# Reshaping a nanobody against a DUF1330 protein

A tryptophan, accompanied by two methionines, marks a largely helical site on a DUF1330 domain-containing protein from Bacteroidota. The binder is a nanobody, numbered sequentially along its chain, as is the target. All structures and outcomes here are computed, and none has been checked by experiment.

Target: MAITLMVSIKVEDFAKWKAAFDAAASMREKMGIKILGIFQEVVDERSVSLISEYPSLEVAKAILASPEWEAAQQKAGVIGGFQVTYFNKVQ

Starting nanobody: QVQLVESGGRLVQTGGSLRLSCAASGDTSDIFSMGWFRQAPGKEREFVAAIILEFGAAYYADSVAGRFTISRDNAKNTVALQMNSLKPEDTAIYYCAASPEVDLESADSYWGQGTQVTVSS

Folding the sequences together gives this model.
Amino acid sequence: MAITLMVSIKVEDFAKWKAAFDAAASMREKMGIKILGIFQEVVDERSVSLISEYPSLEVAKAILASPEWEAAQQKAGVIGGFQVTYFNKVQ
Amino acid sequence: QVQLVESGGRLVQTGGSLRLSCAASGDTSDIFSMGWFRQAPGKEREFVAAIILEFGAAYYADSVAGRFTISRDNAKNTVALQMNSLKPEDTAIYYCAASPEVDLESADSYWGQGTQVTVSS
Repeated sequence: MAITLMVSIKVEDFAKWKAAFDAAASMREKMGIKILGIFQEVVDERSVSLISEYPSLEVAKAILASPEWEAAQQKAGVIGGFQVTYFNKVQ
Repeated sequence: QVQLVESGGRLVQTGGSLRLSCAASGDTSDIFSMGWFRQAPGKEREFVAAIILEFGAAYYADSVAGRFTISRDNAKNTVALQMNSLKPEDTAIYYCAASPEVDLESADSYWGQGTQVTVSS
């Protein structure tokens, strides 16, 4: 059952982060991840939020807990603020 | 083309442990995920455990969570299923699957021939 995630992060440089994010598109496709939106805070462009859909809660938790995923975030320039919320879609 | 060969299935007592292995051979370059399904007589095949090879990310069916562990050996394209605290309800033919995506039941998935696990009371 698909699950919606909202992820909020702080990045050291948006353009660097966005380039790394875009380069991972085929990986997300293989994982069944759909990006529903990417948002920047109105004043601080380095505060980024994403809304995405994962194939299941179990897949999402397994990926986000993996050392490989964490290393990819660090390489992309994520420097803090990492918050993840899991949602059931109601409509 | 990919070939999957399971091994390790046998008879064990309730509460016992067993380790299944699945070796992938052939053109394995596109395999993204591997996992295990099982089918008991008269029942539909059900998901057991999966691992996303690139990340080592493992996830499980609720019925086996905490008792089974899936692991990979990247050097050999082999995954294993360590099965602890076995119950009679775990009795089934266990099938290995491999897929070029996270969905192990896609049209491009490969399947082994299965290995029998029997848990006696």

Each round modifies the baseline, the best design so far.

## Round 1: Phe55Leu

The binder's Phe55, in CDR2, rests against the target's Met27, Met31, Glu68 and Trp69. Does Phe55Leu make the nanobody stickier?

Prediction: Yes, much stickier, and this becomes the baseline. Leucine gives up Met27 but reaches the target's Ile63, and its backbone hydrogen-bonds to Ser66. A smaller, branched side chain probably lets the loop settle better.

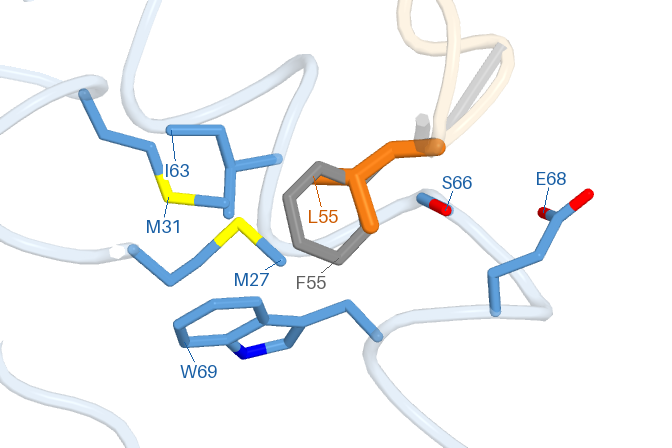
Phe55Leu beside target Met27, Met31, Ile63, Ser66, Glu68 and Trp69, with the old side chain gray, the new one orange and the target's residues blue. Dashes in these pictures mark polar contacts in a single prediction; a bond that most other predictions lack is treated as absent in the text.

## Round 2: Leu55Phe and Glu101Ile

Leu55 holds its new contacts, while Glu101 in CDR3 touches the target's Lys30. What do Leu55Phe and Glu101Ile together do to binding?

Prediction: They impair it. Ile101 still touches Lys30, but phenylalanine forfeits the target's Ile63 and Ser66. Round 1 makes that reversal the likelier cause.

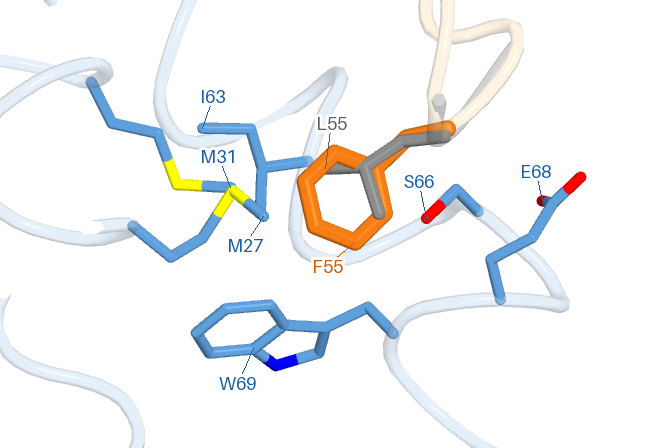
Leu55Phe with target Met27, Met31, Ile63, Ser66, Glu68 and Trp69.

## Round 3: Gly56Ser and Glu101Arg

Gly56 in CDR2 has no steady contact, and Glu101 lies against target Lys30. Is binding preserved, improved or reduced following Gly56Ser and Glu101Arg?

Prediction: Improved, so both are carried forward. Ser56 grazes target Glu68 and Arg101 keeps Lys30, while framework Arg72 loses its salt bridge to Glu68. The binder's Glu54 regains target Met27. These shifts offer no clear explanation, and neither substitution can be credited alone.

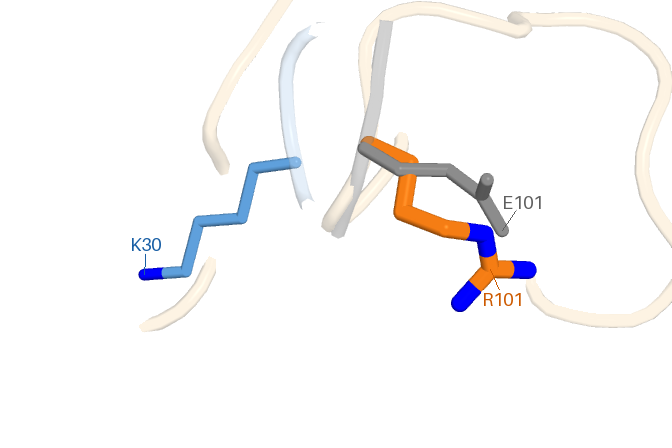
Glu101Arg beside target Lys30.

## Round 4: Glu54Trp and Tyr59Phe

In CDR2, Glu54 touches target Met27, and Tyr59 covers target Glu58, Val59 and Ala62. Would Glu54Trp with Tyr59Phe hurt binding?

Prediction: Yes, badly. Phe59 keeps the same partners and Trp54 adds target Met31, but Leu55 loses Met27. Tryptophan may crowd the loop, or the missing hydroxyl may matter.

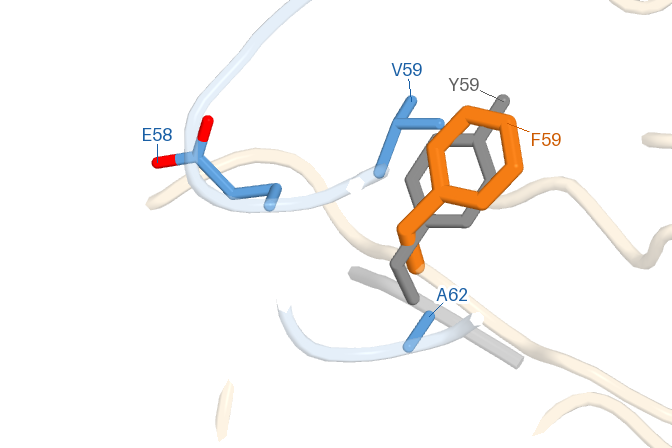
Tyr59Phe with target Glu58, Val59 and Ala62.

## Round 5: Phe32Val and Leu55Pro

Phe32 in CDR1 spans the target's Met27, Lys30 and Met31. Leu55 now touches both methionines, Ile63, Glu68 and Trp69, and bonds to Ser66. Suppose Phe32Val and Leu55Pro were present: would this be a poorer binder?

Prediction: Yes, a far poorer one, with no reliable bound arrangement. Both hydrophobic side chains shrink, and proline constrains the backbone, so either could be responsible.

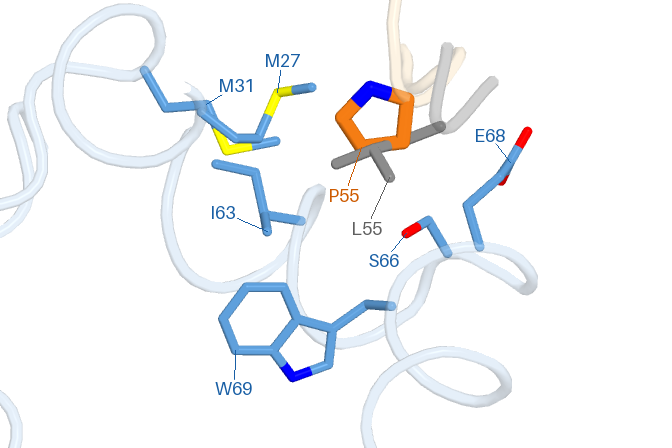
Leu55Pro with target Met27, Met31, Ile63, Ser66, Glu68 and Trp69.

## Round 6: Leu55Glu

Leu55 sits among mostly nonpolar target residues, with Glu68 alongside. How does Leu55Glu affect recognition?

Prediction: Recognition suffers greatly, and the nanobody cannot be placed with confidence. Burying a negative charge near another acid is probably too costly.

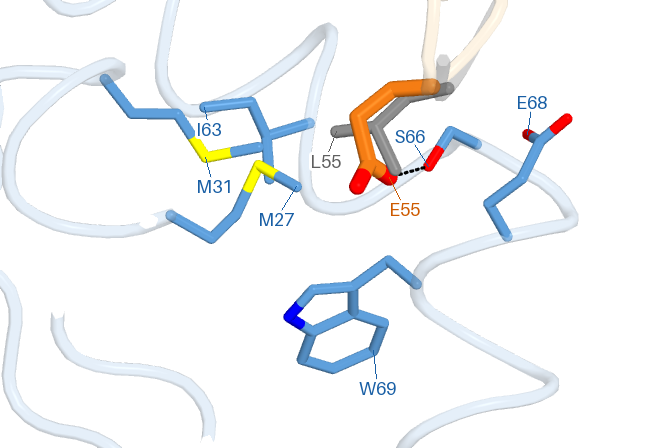
Leu55Glu with target Met27, Met31, Ile63, Ser66, Glu68 and Trp69.

## Round 7: Val102Leu

Val102 in CDR3 forms a backbone-to-backbone hydrogen bond with target Lys30 and nestles against target Met31 and Val59. Does Val102Leu make the nanobody stickier?

Prediction: No, less sticky. Leucine keeps those contacts and adds the target's Pro55, but the binder's Leu55 loses Met27. The extra length may nudge the nanobody out of position.

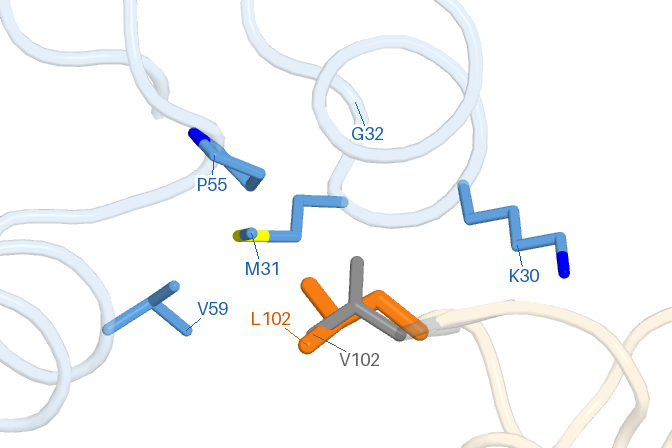
Val102Leu with target Lys30, Met31, Gly32, Pro55 and Val59.

## Round 8: Tyr59Ile

The binder's Tyr59 lies along the target helix bearing Glu58, Val59 and Ala62. What does Tyr59Ile do to binding?

Prediction: It impairs binding. Isoleucine meets the same residues, but perhaps covers them less fully than a flat ring.

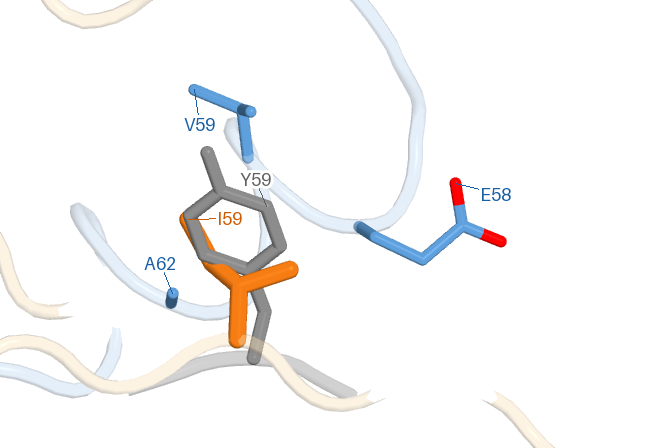
Tyr59Ile with target Glu58, Val59 and Ala62.

## Round 9: Phe32Leu and Tyr59Pro

Phe32 touches target Lys30 and both methionines, while Tyr59 covers the helix around target Ala62. Is binding preserved, improved or reduced following Phe32Leu and Tyr59Pro?

Prediction: Sharply reduced. Pro59 keeps its partners, but Leu32 retains only Lys30. The binder's Glu54 and Leu55 leave Met27, and its Ile52 trades Ile63 for Met31. New contacts, including a Glu54 salt bridge to Lys30, do not compensate. Lost packing and a proline-distorted strand may both contribute.

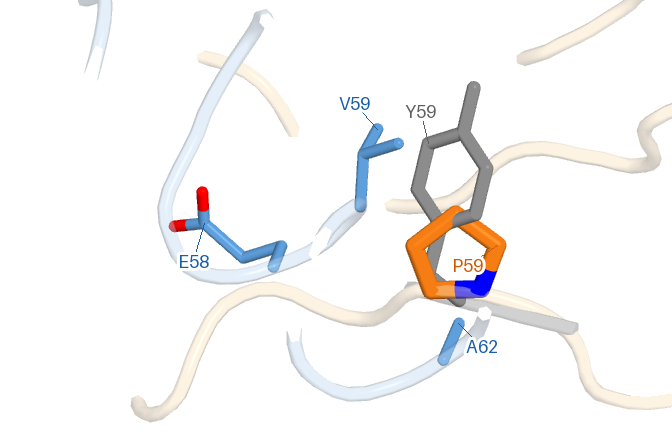
Tyr59Pro with target Glu58, Val59 and Ala62.

## Round 10: Tyr59Trp

The baseline still sets Tyr59 against target Glu58, Val59 and Ala62. Would Tyr59Trp hurt binding?

Prediction: No, it should help, and this becomes the baseline. The partners are unchanged, so the gain plausibly comes from a broader ring covering them more fully.

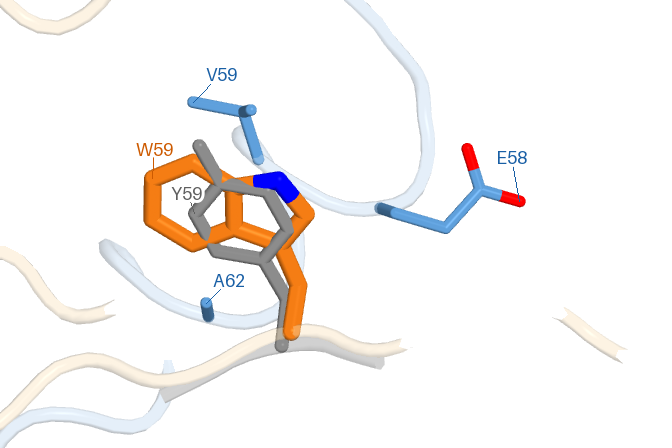
Tyr59Trp with target Glu58, Val59 and Ala62.

## Round 11: Phe32Leu and Leu55Val

Phe32 keeps its usual partners. In this baseline, Leu55 touches target Met27, Ile63, Glu68 and Trp69 and bonds to Ser66. With Phe32Leu and Leu55Val, would the nanobody be a poorer binder?

Prediction: Yes, much poorer. Leu32 misses Met27, and Val55 reaches only Met31 and Glu68. Ser56 gains a hydrogen bond to Glu68, but Val102 loses its bond to Lys30 and Trp59 leaves Ala62. Shrinking both side chains seems to unsettle the whole interface.

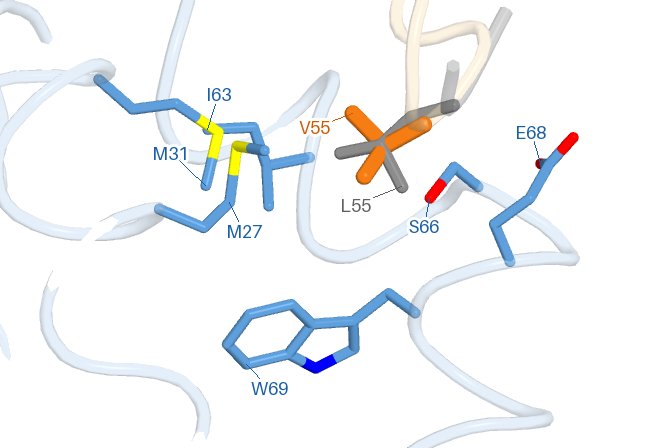
Leu55Val with target Met27, Met31, Ile63, Ser66, Glu68 and Trp69.

## Round 12: Leu55Tyr

Leu55 reaches target Ile63 while its backbone bonds to Ser66. How does Leu55Tyr affect recognition?

Prediction: Recognition suffers greatly. Tyrosine touches the target's methionines, Ser66, Glu68 and Trp69, but loses Ile63 and the hydrogen bond. As with phenylalanine, the ring appears to fit poorly.

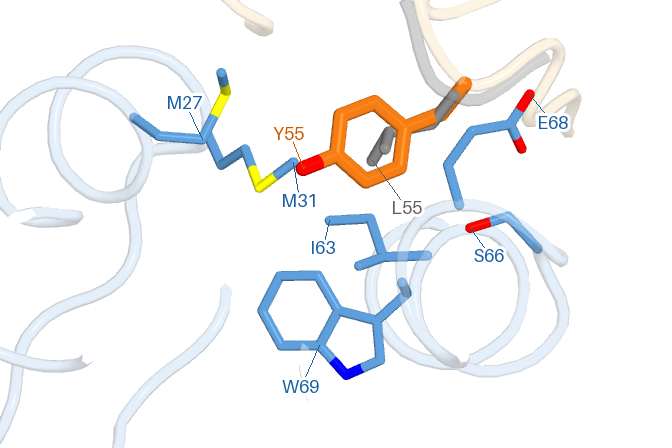
Leu55Tyr with target Met27, Met31, Ile63, Ser66, Glu68 and Trp69.

## Round 13: Leu55Trp and Val102Thr

Leu55 lies by target Trp69 and Ser66, and Val102 by target Lys30, Met31 and Val59. Do Leu55Trp and Val102Thr make the nanobody stickier?

Prediction: No, far less sticky. Thr102 adds a hydrogen bond to the Lys30 backbone. Trp55 keeps Ile63 but swaps Met27 for Met31 and lacks the Ser66 bond, while Trp59 loses Ala62. Bulk at 55 is a plausible cause, though polarity at 102 could contribute.

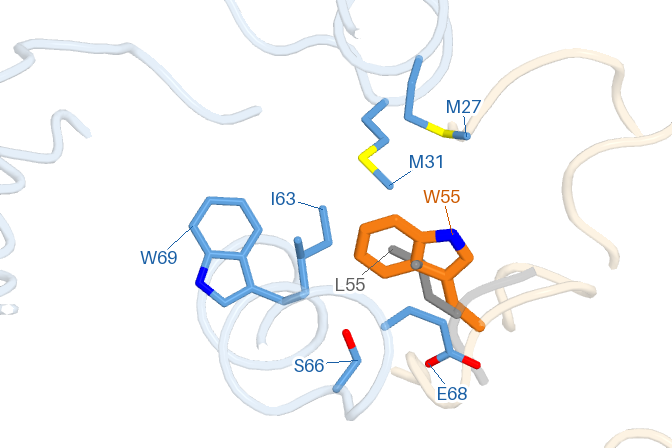
Leu55Trp with target Met27, Met31, Ile63, Ser66, Glu68 and Trp69.

## Round 14: Phe32Ser

Phe32 lays its ring across target Met27, Lys30 and Met31. What does Phe32Ser do to binding?

Prediction: It impairs binding severely. Serine only brushes Lys30, and Trp59 loses target Ala62. A small polar group presumably leaves the methionines poorly covered.

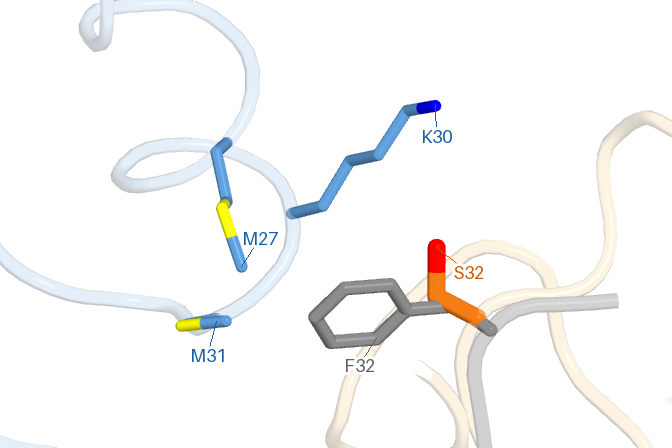
Phe32Ser with target Met27, Lys30 and Met31.

## Round 15: Phe32Ile

Phe32 again starts against target Lys30 and the methionines. Is binding preserved, improved or reduced following Phe32Ile?

Prediction: Reduced, though less than with serine. Isoleucine holds Lys30 and Met31, but both it and Leu55 lose Met27. Hydrophobicity seems to replace only part of what the ring provides.

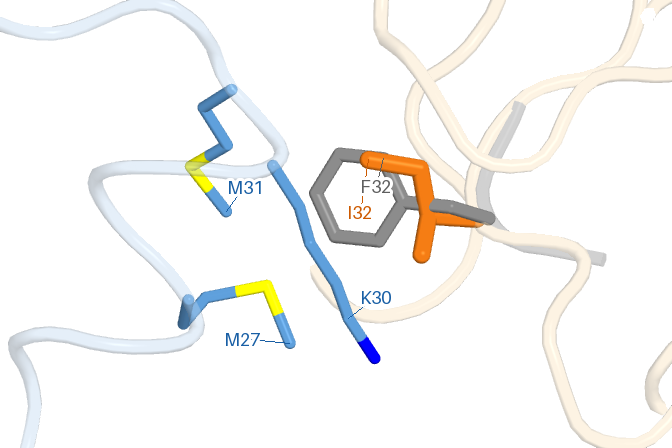
Phe32Ile with target Met27, Lys30 and Met31.

## Round 16: Arg101Tyr

In this baseline, Arg101 makes only glancing contact with target Lys30. Would Arg101Tyr hurt binding?

Prediction: No, likely no real effect, and the baseline stays. Tyrosine leans more fully on Lys30, but that contact apparently adds little.

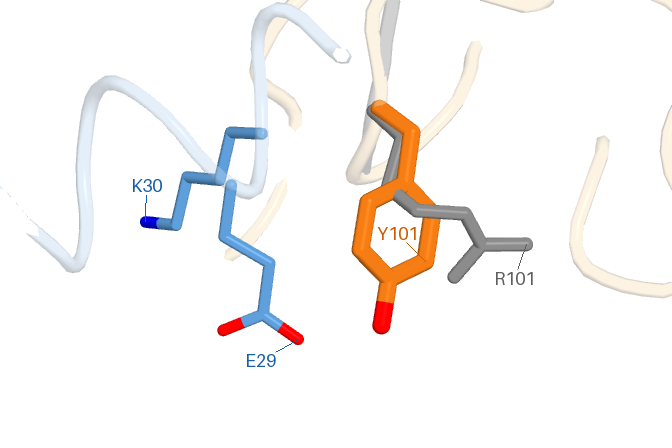
Arg101Tyr beside target Glu29 and Lys30.

## Round 17: Arg101Lys

Arg101 still just skims target Lys30. Suppose Arg101Lys were present: would this be a poorer binder?

Prediction: No, about as good as before, so arginine is kept. Lysine rests against Lys30. Its similarity in outcome to arginine and tyrosine suggests a tolerant position that needs no particular charge.

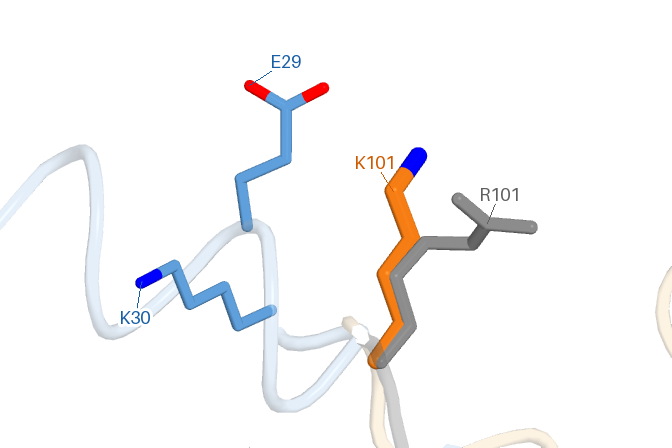
Arg101Lys beside target Glu29 and Lys30.

## What this target wants

The best design is the baseline from round 10, carrying Phe55Leu, Gly56Ser, Tyr59Trp and Glu101Arg. Its modelled interface is confident, and it is predicted to bind far better than the starting nanobody.

Final nanobody: QVQLVESGGRLVQTGGSLRLSCAASGDTSDIFSMGWFRQAPGKEREFVAAIILELSAAWYADSVAGRFTISRDNAKNTVALQMNSLKPEDTAIYYCAASPRVDLESADSYWGQGTQVTVSS

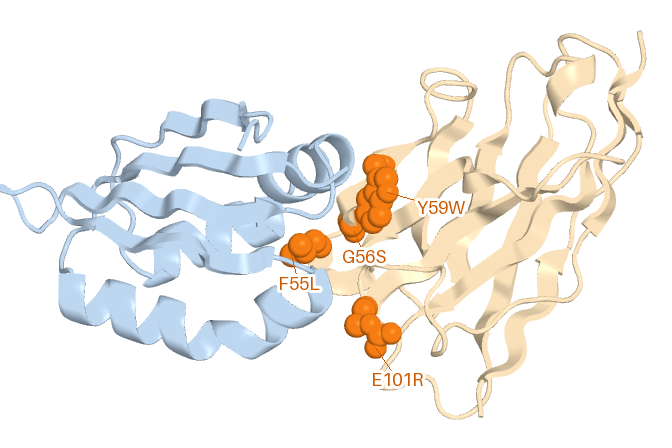
The whole final complex, with the target pale blue, the binder pale orange and the side chains that differ from the start as orange spheres.

The predictions favor hydrophobic side chains of particular shapes at four binder positions. Leucine suits 55, where it meets target Ile63 and Trp69 and allows a backbone bond to Ser66. Phenylalanine suits 32, spanning target Met27, Lys30 and Met31. Tryptophan does best among the residues tried at 59, covering target Glu58, Val59 and Ala62. Compact valine suits 102, pairing with the backbone of target Lys30. Position 101 is more forgiving, and serine at 56 is never tested alone.

The predictions disfavor rings or an acid at 55, smaller residues at 32, isoleucine at 59 and leucine at 102. Proline at 55 or 59 appears only in pairs that fare badly. Extra contacts are no guarantee of better predicted binding, especially when they come at the expense of target Met27 or the bond to Ser66.